User: A nanobody has to cover a mixed surface on a DUF4265 domain-containing protein from Bacteroidota. Greasy side chains lie beside tyrosines, asparagines and both signs of charge, so it must bury the first without stranding the rest. Here are the sequences.

Target: MSESKIMLAYRNDEGSVNIESVWATKEGEFYRINNIPFFTSNIALNDLIKAKENNGALYYDDLVEASGHSTVQIVFLQKDALKGVTEQLEKFGCGWEGSHLKYLISVDIPANVDYAPIKSYLVNAEEQEVLSYKEACLEHKY

Starting nanobody: EVQLVESGGGVVQPGGSLRLSCVASRITDDPDPMAWYRQTPGNQRDWLATILTPSFIKYADSVKGRFTVSRDNAKNTVYLQMNSLRPEDTALYYCRDRLNDYWGQGTLVTVSS

Structure prediction before any mutation:
């Protein structure tokens, strides 16, 4: 498979630079993002991006074309909440990926899926202290 | 089992700063989500902030920009830096381990002129 690993540099809340990586498929001079970041903001699945080589690694350079997908990052605050929440997100039409941290997931909201009911669900779940979430990348128009 | 001990509360003037600490009796290799709450008499505990890692932190709107949560895993400690304090910030402040549902006993912050 012709996938490339793209390094995403991001700042944590202490101002330190951290790196996470995502897979992408090369499309001509550009790269199509092919998995959902857990920590980085302003990146969504299927975004078309430029990458720049530095010391044998490819680093995210710039957005070429937004896909219209959105990215939400979720931390579960109750041990048994993951299954029920992910099943509901799948019913909405979302995809998701698990991380090495058992209670942190990333969520893809496809461009053709209505975000408004998903937002209402997440607000309610956060108010009930089931989870905490971030709208890492909002490309949806709502 | 985790025991949580808050400290750093006290009396401070409006506009002042305090740093609260929450020491856990032990921390595993994988961090649990930790949170800060506060409570005024006669009211429910209000959520203030949640931290999993420095890359996943969330704040309540009422404290965003004034309070900062951080974590030092080597010291098994979570901090709440409180700046630009107001009289309405007077409360008993608690830390909480979200996955194991442990609470500390609280540390009192009084903001008065």
């Amino acid at each position: 498979m012709s996938e490339s690993k793209i390094m995403l540099a991001y700042r944590n809340d202490e101002g330190s630079v951290n790196i996470e990586s995502v897979w992408a498929t090369k499309e001509g001079e550009f790269y199509r993002i092919n998995n959902i970041p857990f920590f980085t903001s302003n990146i969504a699945l299927n975004d078309l991006i430029k990458a720049k080589e530095n010391n044998g690694a490819l680093y995210y350079d710039d957005l070429v074309e937004a896909s219209g997908h959105s990215t939400v990052q979720i931390v579960f605050l109750q041990k048994d909440a993951l299954k029920g929440v992910t099943e509901q997100l799948e019913k909405f039409g979302c995809g998701w990926e698990g991380s090495h941290l058992k209670y942190l997931i990333s969520v893809d909201i496809p461009a053709n899926v209505d975000y408004a009911p998903i937002k209402s669900y997440l607000v309610n779940a956060e108010e009930q202290e089931v989870l905490s979430y971030k709208e890492a990348c909002l490309e949806h128009k709502y | 089992e985790v025991q949580l001990v808050e400290s750093g509360g006290g009396v401070v003037q409006p506009g002042g700063s305090l740093r609260l600490s929450c020491v856990a009796s032990r921390i595993t290799d994988d961090p649990d989500p930790m949170a800060w709450y506060r409570q005024t008499p006669g009211n429910q505990r209000d959520w203030l902030a949640t931290i999993l890692t420095p890359s996943f932190i969330k704040y309540a709107d009422s404290v965003k920009g004034r309070f900062t949560v951080s974590r030092d895993n080597a010291k098994n400690t979570v901090y709440l830096q409180m700046n630009s304090l107001r009289p309405e910030d007077t409360a008993l402040y608690y830390c909480r381990d979200r996955l194991n549902d442990y609470w500390g006993q609280g540390t009192l912050v009084t903001v008065s002129s």

How does the starting design meet that surface?

Reply: Mostly through CDR2. Binder L52 and F56 cover target V75, and F56 also reaches L104, S132, Y133 and K134. Binder S55 sits by target Y10 and F39, while K58 pairs with target E126. From CDR3, R96 pairs with target E129 and L99 lies over L77 and Y103. All of this comes from a structure prediction model: poses and outcomes alike are computed, and no assay has measured binding.

User: Start in CDR1 with D32E. D32 has no steady target contact. Does a longer acid matter?

Reply: The variant is computed to be neutral, so the template stays as it is. E32 finds no steady contact either. The mutation keeps the charge and adds only a little length, which probably explains the small effect.

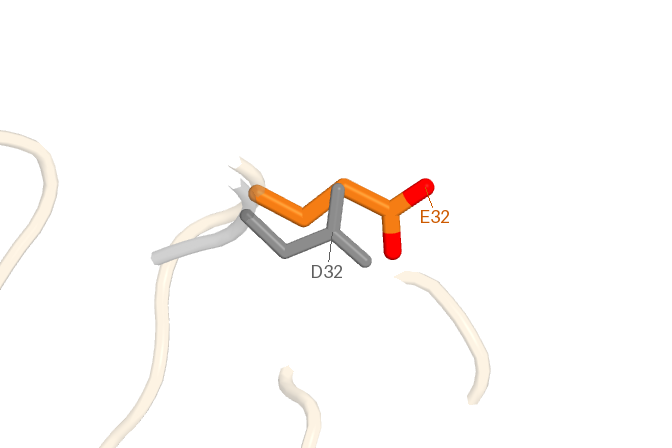
D32E in close-up, old side chain gray and new one orange; no target residue, which would be blue, is close enough to be drawn. Dashes in these pictures mark polar contacts in a single prediction; some don't hold up in repeat predictions, and the text doesn't count them.

User: Next, S55G in CDR2 with N100H in CDR3. S55 hydrogen-bonds to target Y10, packs against Y10 and F39, and makes a backbone hydrogen bond to K134. N100 hydrogen-bonds to target K79.

Reply: Together they are computed to be strongly unfavorable, and the template is kept. The model no longer places the binder with confidence, so there are no new contacts to read. Glycine has no side chain to offer Y10, a plausible part of the loss, but the pair can't be separated.

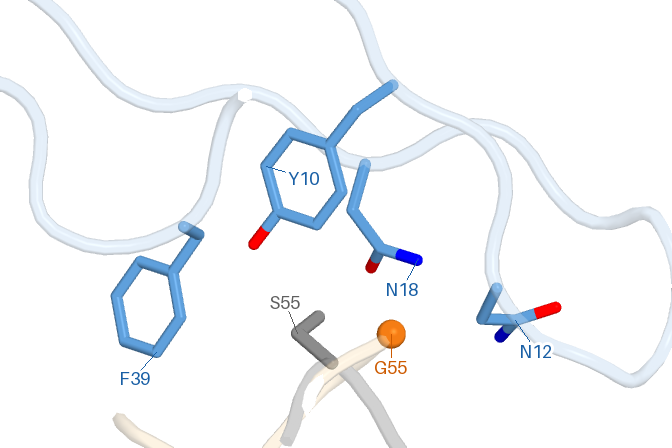
S55G beside target residues Y10, N12, N18 and F39.

User: What about S55D, paired with T28P in CDR1? T28 has no steady target contact, and S55 has the contacts just described.

Reply: This variant is computed to be favorable and becomes the template. D55 hydrogen-bonds to target Y10, N12 and N18, and packs against Y10, N12 and F39. P28 still touches nothing steadily. A charged, strongly polar side chain probably suits this polar pocket better than serine, though T28P came along too. F56 gives up its packing on Q73 and I74.

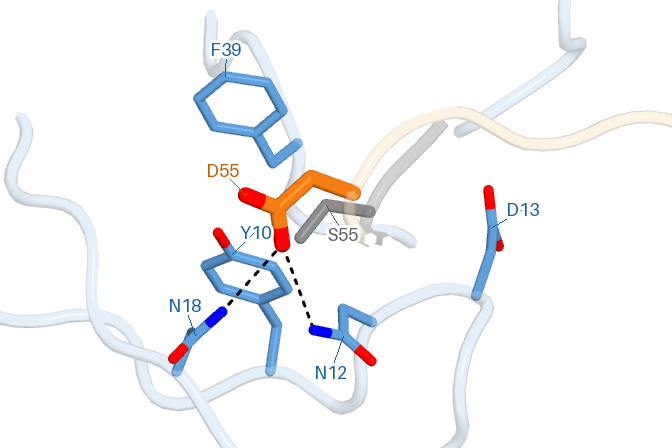
S55D beside target residues Y10, N12, D13, N18 and F39.

User: Now P54G with I57K, both in CDR2. P54 makes backbone hydrogen bonds with target D13 and E14 and packs on E14. I57 packs on D13 and bonds to it through its backbone.

Reply: The pair is computed to be strongly unfavorable; the template stands. The confident pose is gone. Glycine is much more flexible than proline, which may loosen the loop, but I57K could also be responsible.

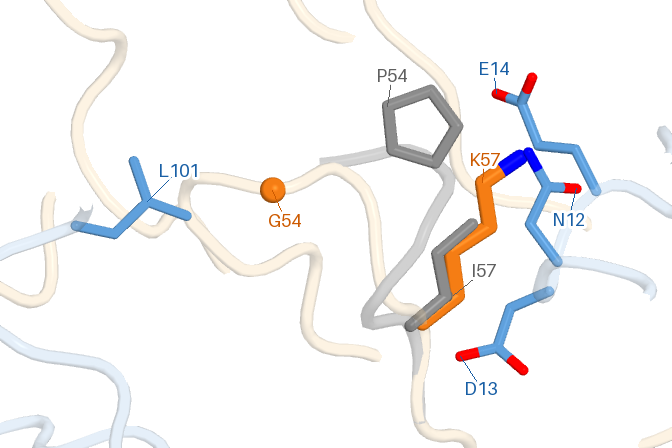
P54G and I57K laid onto the earlier design's pose, near target residues N12, D13, E14 and L101.

User: Try P33V in CDR1 with D55S. P33 packs on target V75, L77 and Y103; D55 holds Y10, N12 and N18.

Reply: That combination is computed to be unfavorable, so both changes are dropped. V33 keeps only V75, and S55 keeps Y10 and F39 but loses both asparagines. R98 gains a salt bridge with target E129, apparently too little to compensate. The likely reason is lost contact at both positions, in shares unknown.

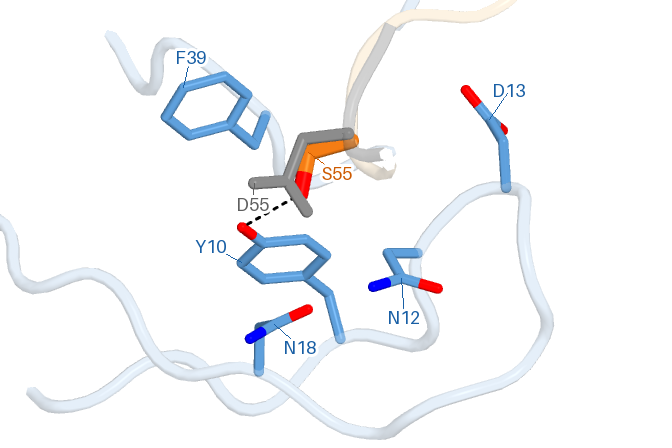
D55S beside target residues Y10, N12, D13, N18 and F39.

User: And P54R with F56I? P54 is the residue bonded to D13 and E14; F56 packs on target V75, L104, S132, Y133 and K134.

Reply: Strongly unfavorable, by the computed ranking, and not carried forward. Again no trustworthy pose remains. Isoleucine is smaller than phenylalanine and not aromatic, so it probably covers this patch less well, but P54R may matter as much.

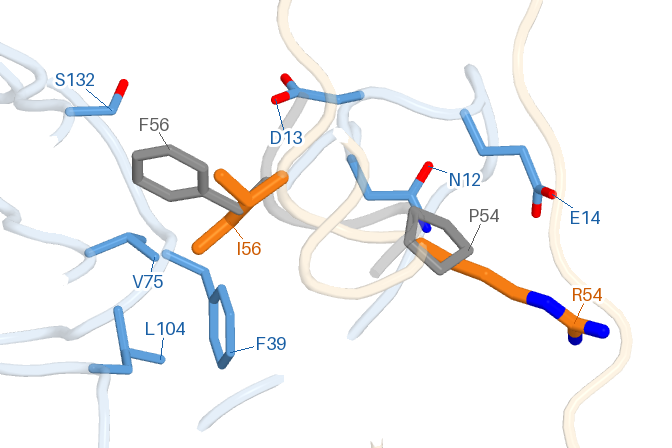
F56I and P54R near target residues N12, D13, E14, F39, V75, L104 and S132.

User: T53M with K58Q, then. T53 only grazes target L101. K58 forms a salt bridge with E126, and its side chain hydrogen-bonds to the backbone of Y133.

Reply: The variant is computed to be strongly unfavorable, and the template is unchanged. The predicted complex loses its definition. Glutamine is uncharged and cannot form the salt bridge with E126, a likely contributor, though T53M is not ruled out.

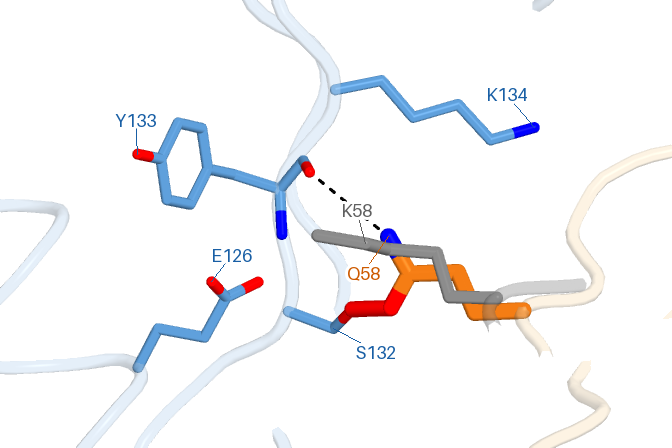
K58Q beside target residues E126, S132, Y133 and K134.

User: Let's take D55L alone. D55 hydrogen-bonds to Y10, N12 and N18. Could a greasy side chain use F39 instead?

Reply: It does pack there, yet the mutation is computed to be unfavorable, and D55 stays. L55 packs on target Y10, N18 and F39, but its side chain cannot hydrogen-bond, which probably costs more than the packing returns. P54 also loses its contacts with D13 and E14. With no second mutation, this result belongs to position 55.

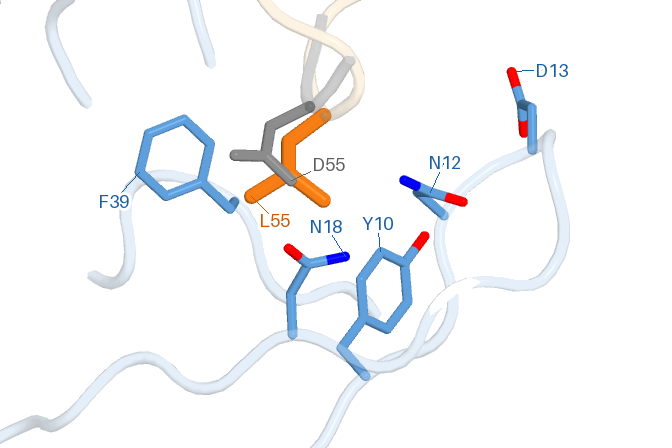
D55L beside target residues Y10, N12, D13, N18 and F39.

User: D30M in CDR1, also alone? D30 lightly touches target K102 and Y103.

Reply: Computed to be unfavorable; D30 is retained. M30 gains packing on target L101, while D55 loses its bond to N12 and N100 its bond to K79. Removing a negative charge near K102 may also hurt. The contacts give only a partial explanation.

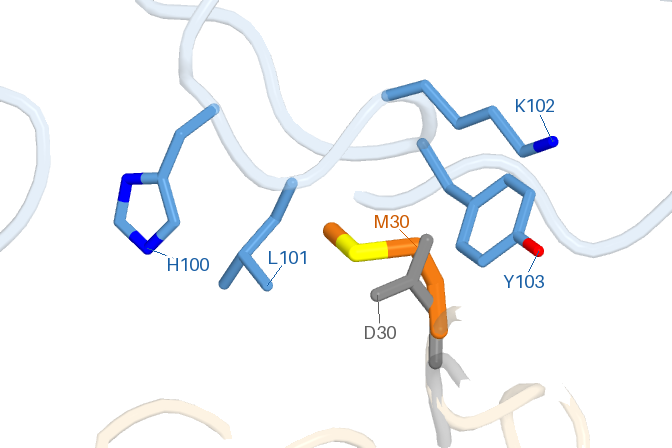
D30M beside target residues H100, L101, K102 and Y103.

User: F56W, on its own. F56 packs on V75, L104, S132, Y133 and K134.

Reply: This one is computed to be favorable, and W56 enters the template. It packs on V75, S132, Y133 and K134, without L104, while L52 now also packs on L101. Tryptophan's larger aromatic surface is the probable advantage, though the contact changes alone don't settle it.

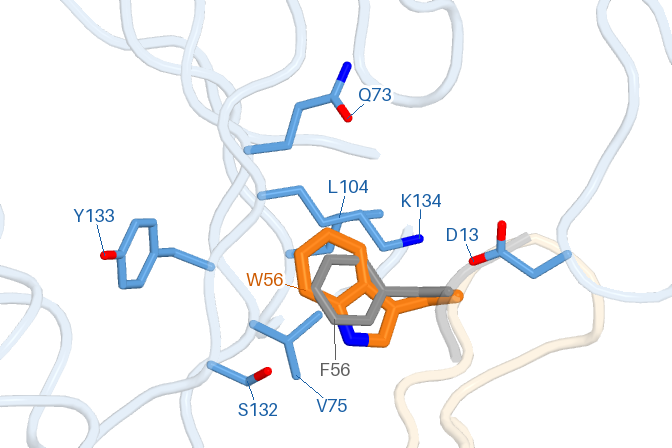
F56W beside target residues D13, Q73, V75, L104, S132, Y133 and K134.

User: P54Y with N100V? P54 has its backbone bonds to D13 and E14, and N100 lightly touches K79.

Reply: The two together are computed to be strongly unfavorable, so the template holds. No dependable pose survives. Tyrosine is far bulkier than proline and may not fit beside E14, but N100V clouds the reading.

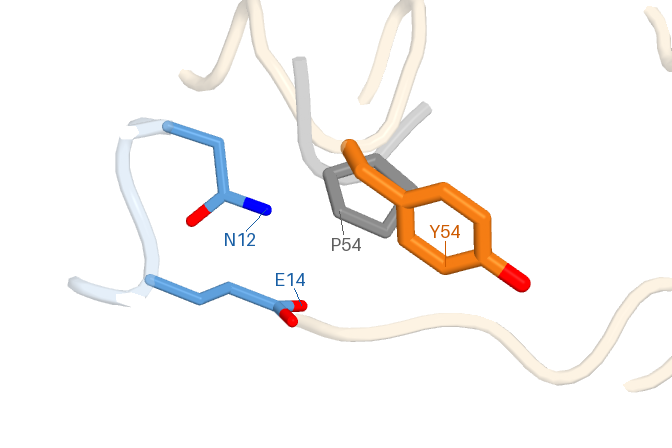
P54Y beside target residues N12 and E14.

User: D30A with P54F? D30 sits lightly against target H100 and K102; P54 is as before.

Reply: Also computed to be strongly unfavorable, with the template retained. The model loses confidence in the placement. Phenylalanine brings the same problem of bulk at 54, and alanine removes the charge near K102; which matters more is unclear.

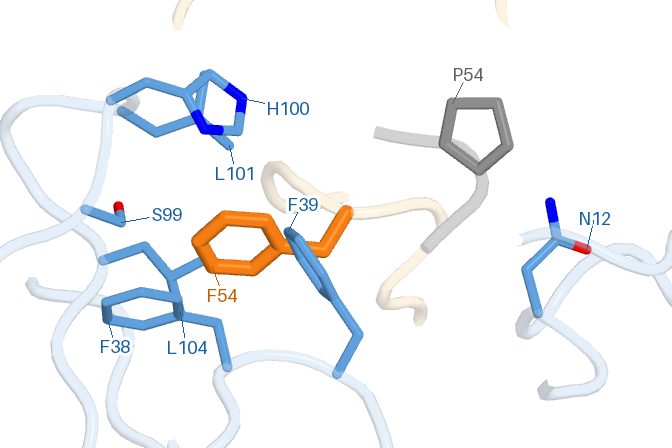
P54F laid onto the earlier design's pose, near target residues N12, F38, F39, S99, H100, L101 and L104.

User: Now D32E again, this time with L99I in CDR3. D32 has no steady contact; L99 packs on target L77, Q78 and Y103.

Reply: On this template the pair is computed to be favorable, and both mutations are carried forward. E32 now packs on Y103. I99 packs on Q78, K79 and Y103, giving up L77, and T53 gains L101. The extra reach of glutamate may help here, but D32E was neutral alone on the starting design, and no variant isolates L99I.

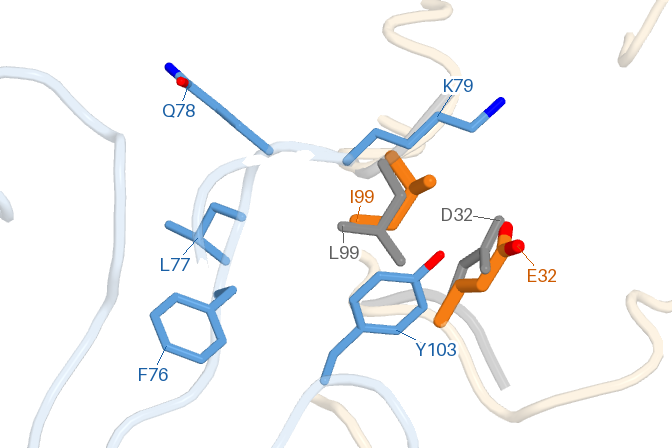
L99I and D32E near target residues F76, L77, Q78, K79 and Y103.

User: P54Y with I99Y? P54 still bonds to D13 and E14, and I99 packs on Q78, K79 and Y103.

Reply: Strongly unfavorable, as computed, and the template stays. The pose becomes unreliable. An aromatic ring at 99 may be too large for its surroundings, but P54Y is present in both of its strongly unfavorable pairs, so I99Y can't be judged.

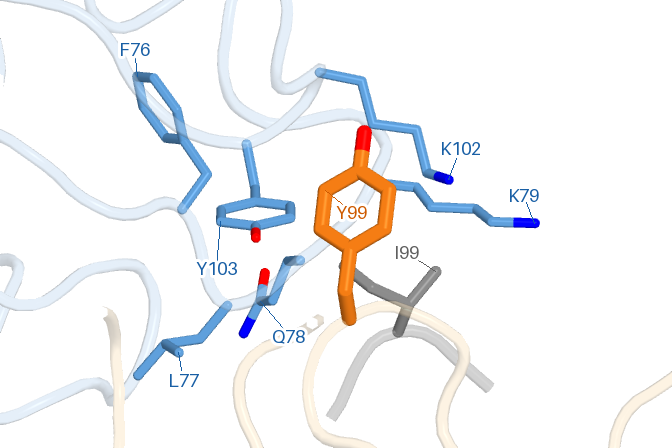
I99Y beside target residues F76, L77, Q78, K79, K102 and Y103.

User: D55S with W56F? D55 bonds to Y10, N12 and N18; W56 packs on V75, S132, Y133 and K134.

Reply: The variant is computed to be unfavorable, so D55 and W56 remain. S55 keeps its bond to Y10 but loses the asparagines. F56 actually touches more residues, regaining Q73 and L104, while L52 loses L101. The shorter, uncharged serine is a likely cause, with W56F possibly adding to it.

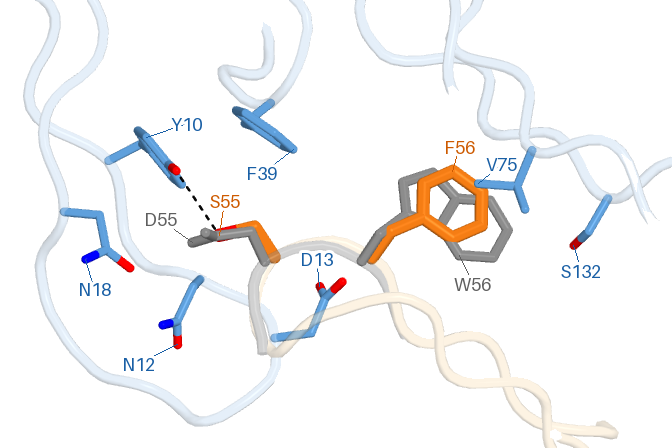
W56F and D55S near target residues Y10, N12, D13, N18, F39, V75 and S132.

User: L52G alone? L52 packs on target V75 and L101.

Reply: Computed to be strongly unfavorable, and L52 is kept. G52 merely grazes Y103, and contacts from D30, P31 and E32 in CDR1 vanish too. Losing a greasy side chain over V75 and L101 is the likely reason, and here no second mutation shares the blame.

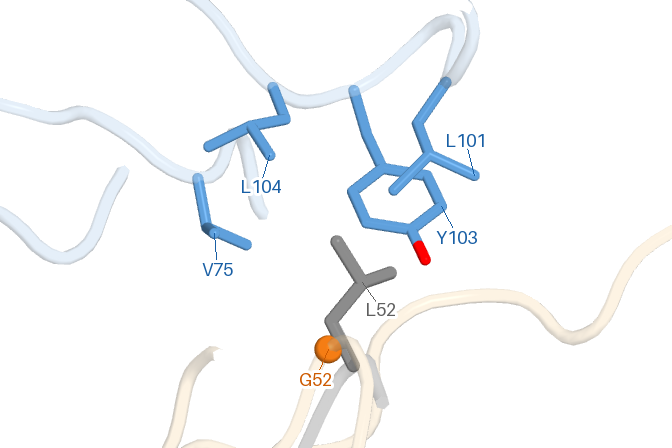
L52G beside target residues V75, L101, Y103 and L104.

User: D55S with I99L? D55 has its three hydrogen bonds, and I99 packs on Q78, K79 and Y103.

Reply: The pair is computed to be unfavorable, and the template is unchanged. L99 regains L77 and N100 its bond to K79, but S55 again loses N12 and N18, and CDR1 loses contacts with K102 and Y103. The missing polar bonds probably weigh most, though I99L is not cleared.

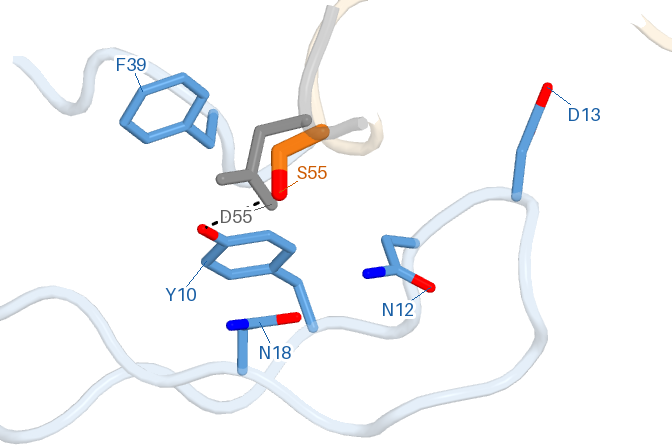
D55S beside target residues Y10, N12, D13, N18 and F39.

User: Which design is the overall best?

Reply: The template from D32E with L99I, which also carries T28P, S55D and F56W. It is computed to be strongly favorable relative to the start.

Final nanobody: EVQLVESGGGVVQPGGSLRLSCVASRIPDDPEPMAWYRQTPGNQRDWLATILTPDWIKYADSVKGRFTVSRDNAKNTVYLQMNSLRPEDTALYYCRDRINDYWGQGTLVTVSS

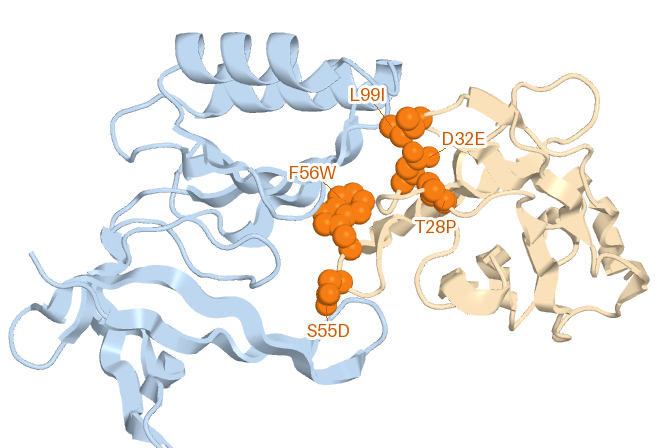
The whole final complex, target pale blue and binder pale orange, with the changed side chains as orange spheres.

User: So what does this target want from a binder?

Reply: The predictions favor a CDR2 that alternates greasy and polar contacts. Position 52 needs a greasy side chain over V75 and L101; avoid glycine. Position 55 needs a short acid for Y10, N12 and N18: leucine is unfavorable alone, and serine is unfavorable in every pairing tried. Position 56 wants a large aromatic, with tryptophan preferred to phenylalanine.

Keep proline at 54. Glycine, arginine, tyrosine and phenylalanine all appear only in strongly unfavorable variants, though always with a partner. Keeping K58 opposite E126 is sensible, but its one test was also paired.

In CDR1, retain D30 near K102; methionine is unfavorable alone. P33 looks useful, with less certainty. In CDR3, isoleucine at 99 is reasonable but never isolated, and R96 and R98, which meet E129, are untested. Above all, avoid trading the polar bonds at 55 for grease, or the greasy cover at 52 for nothing.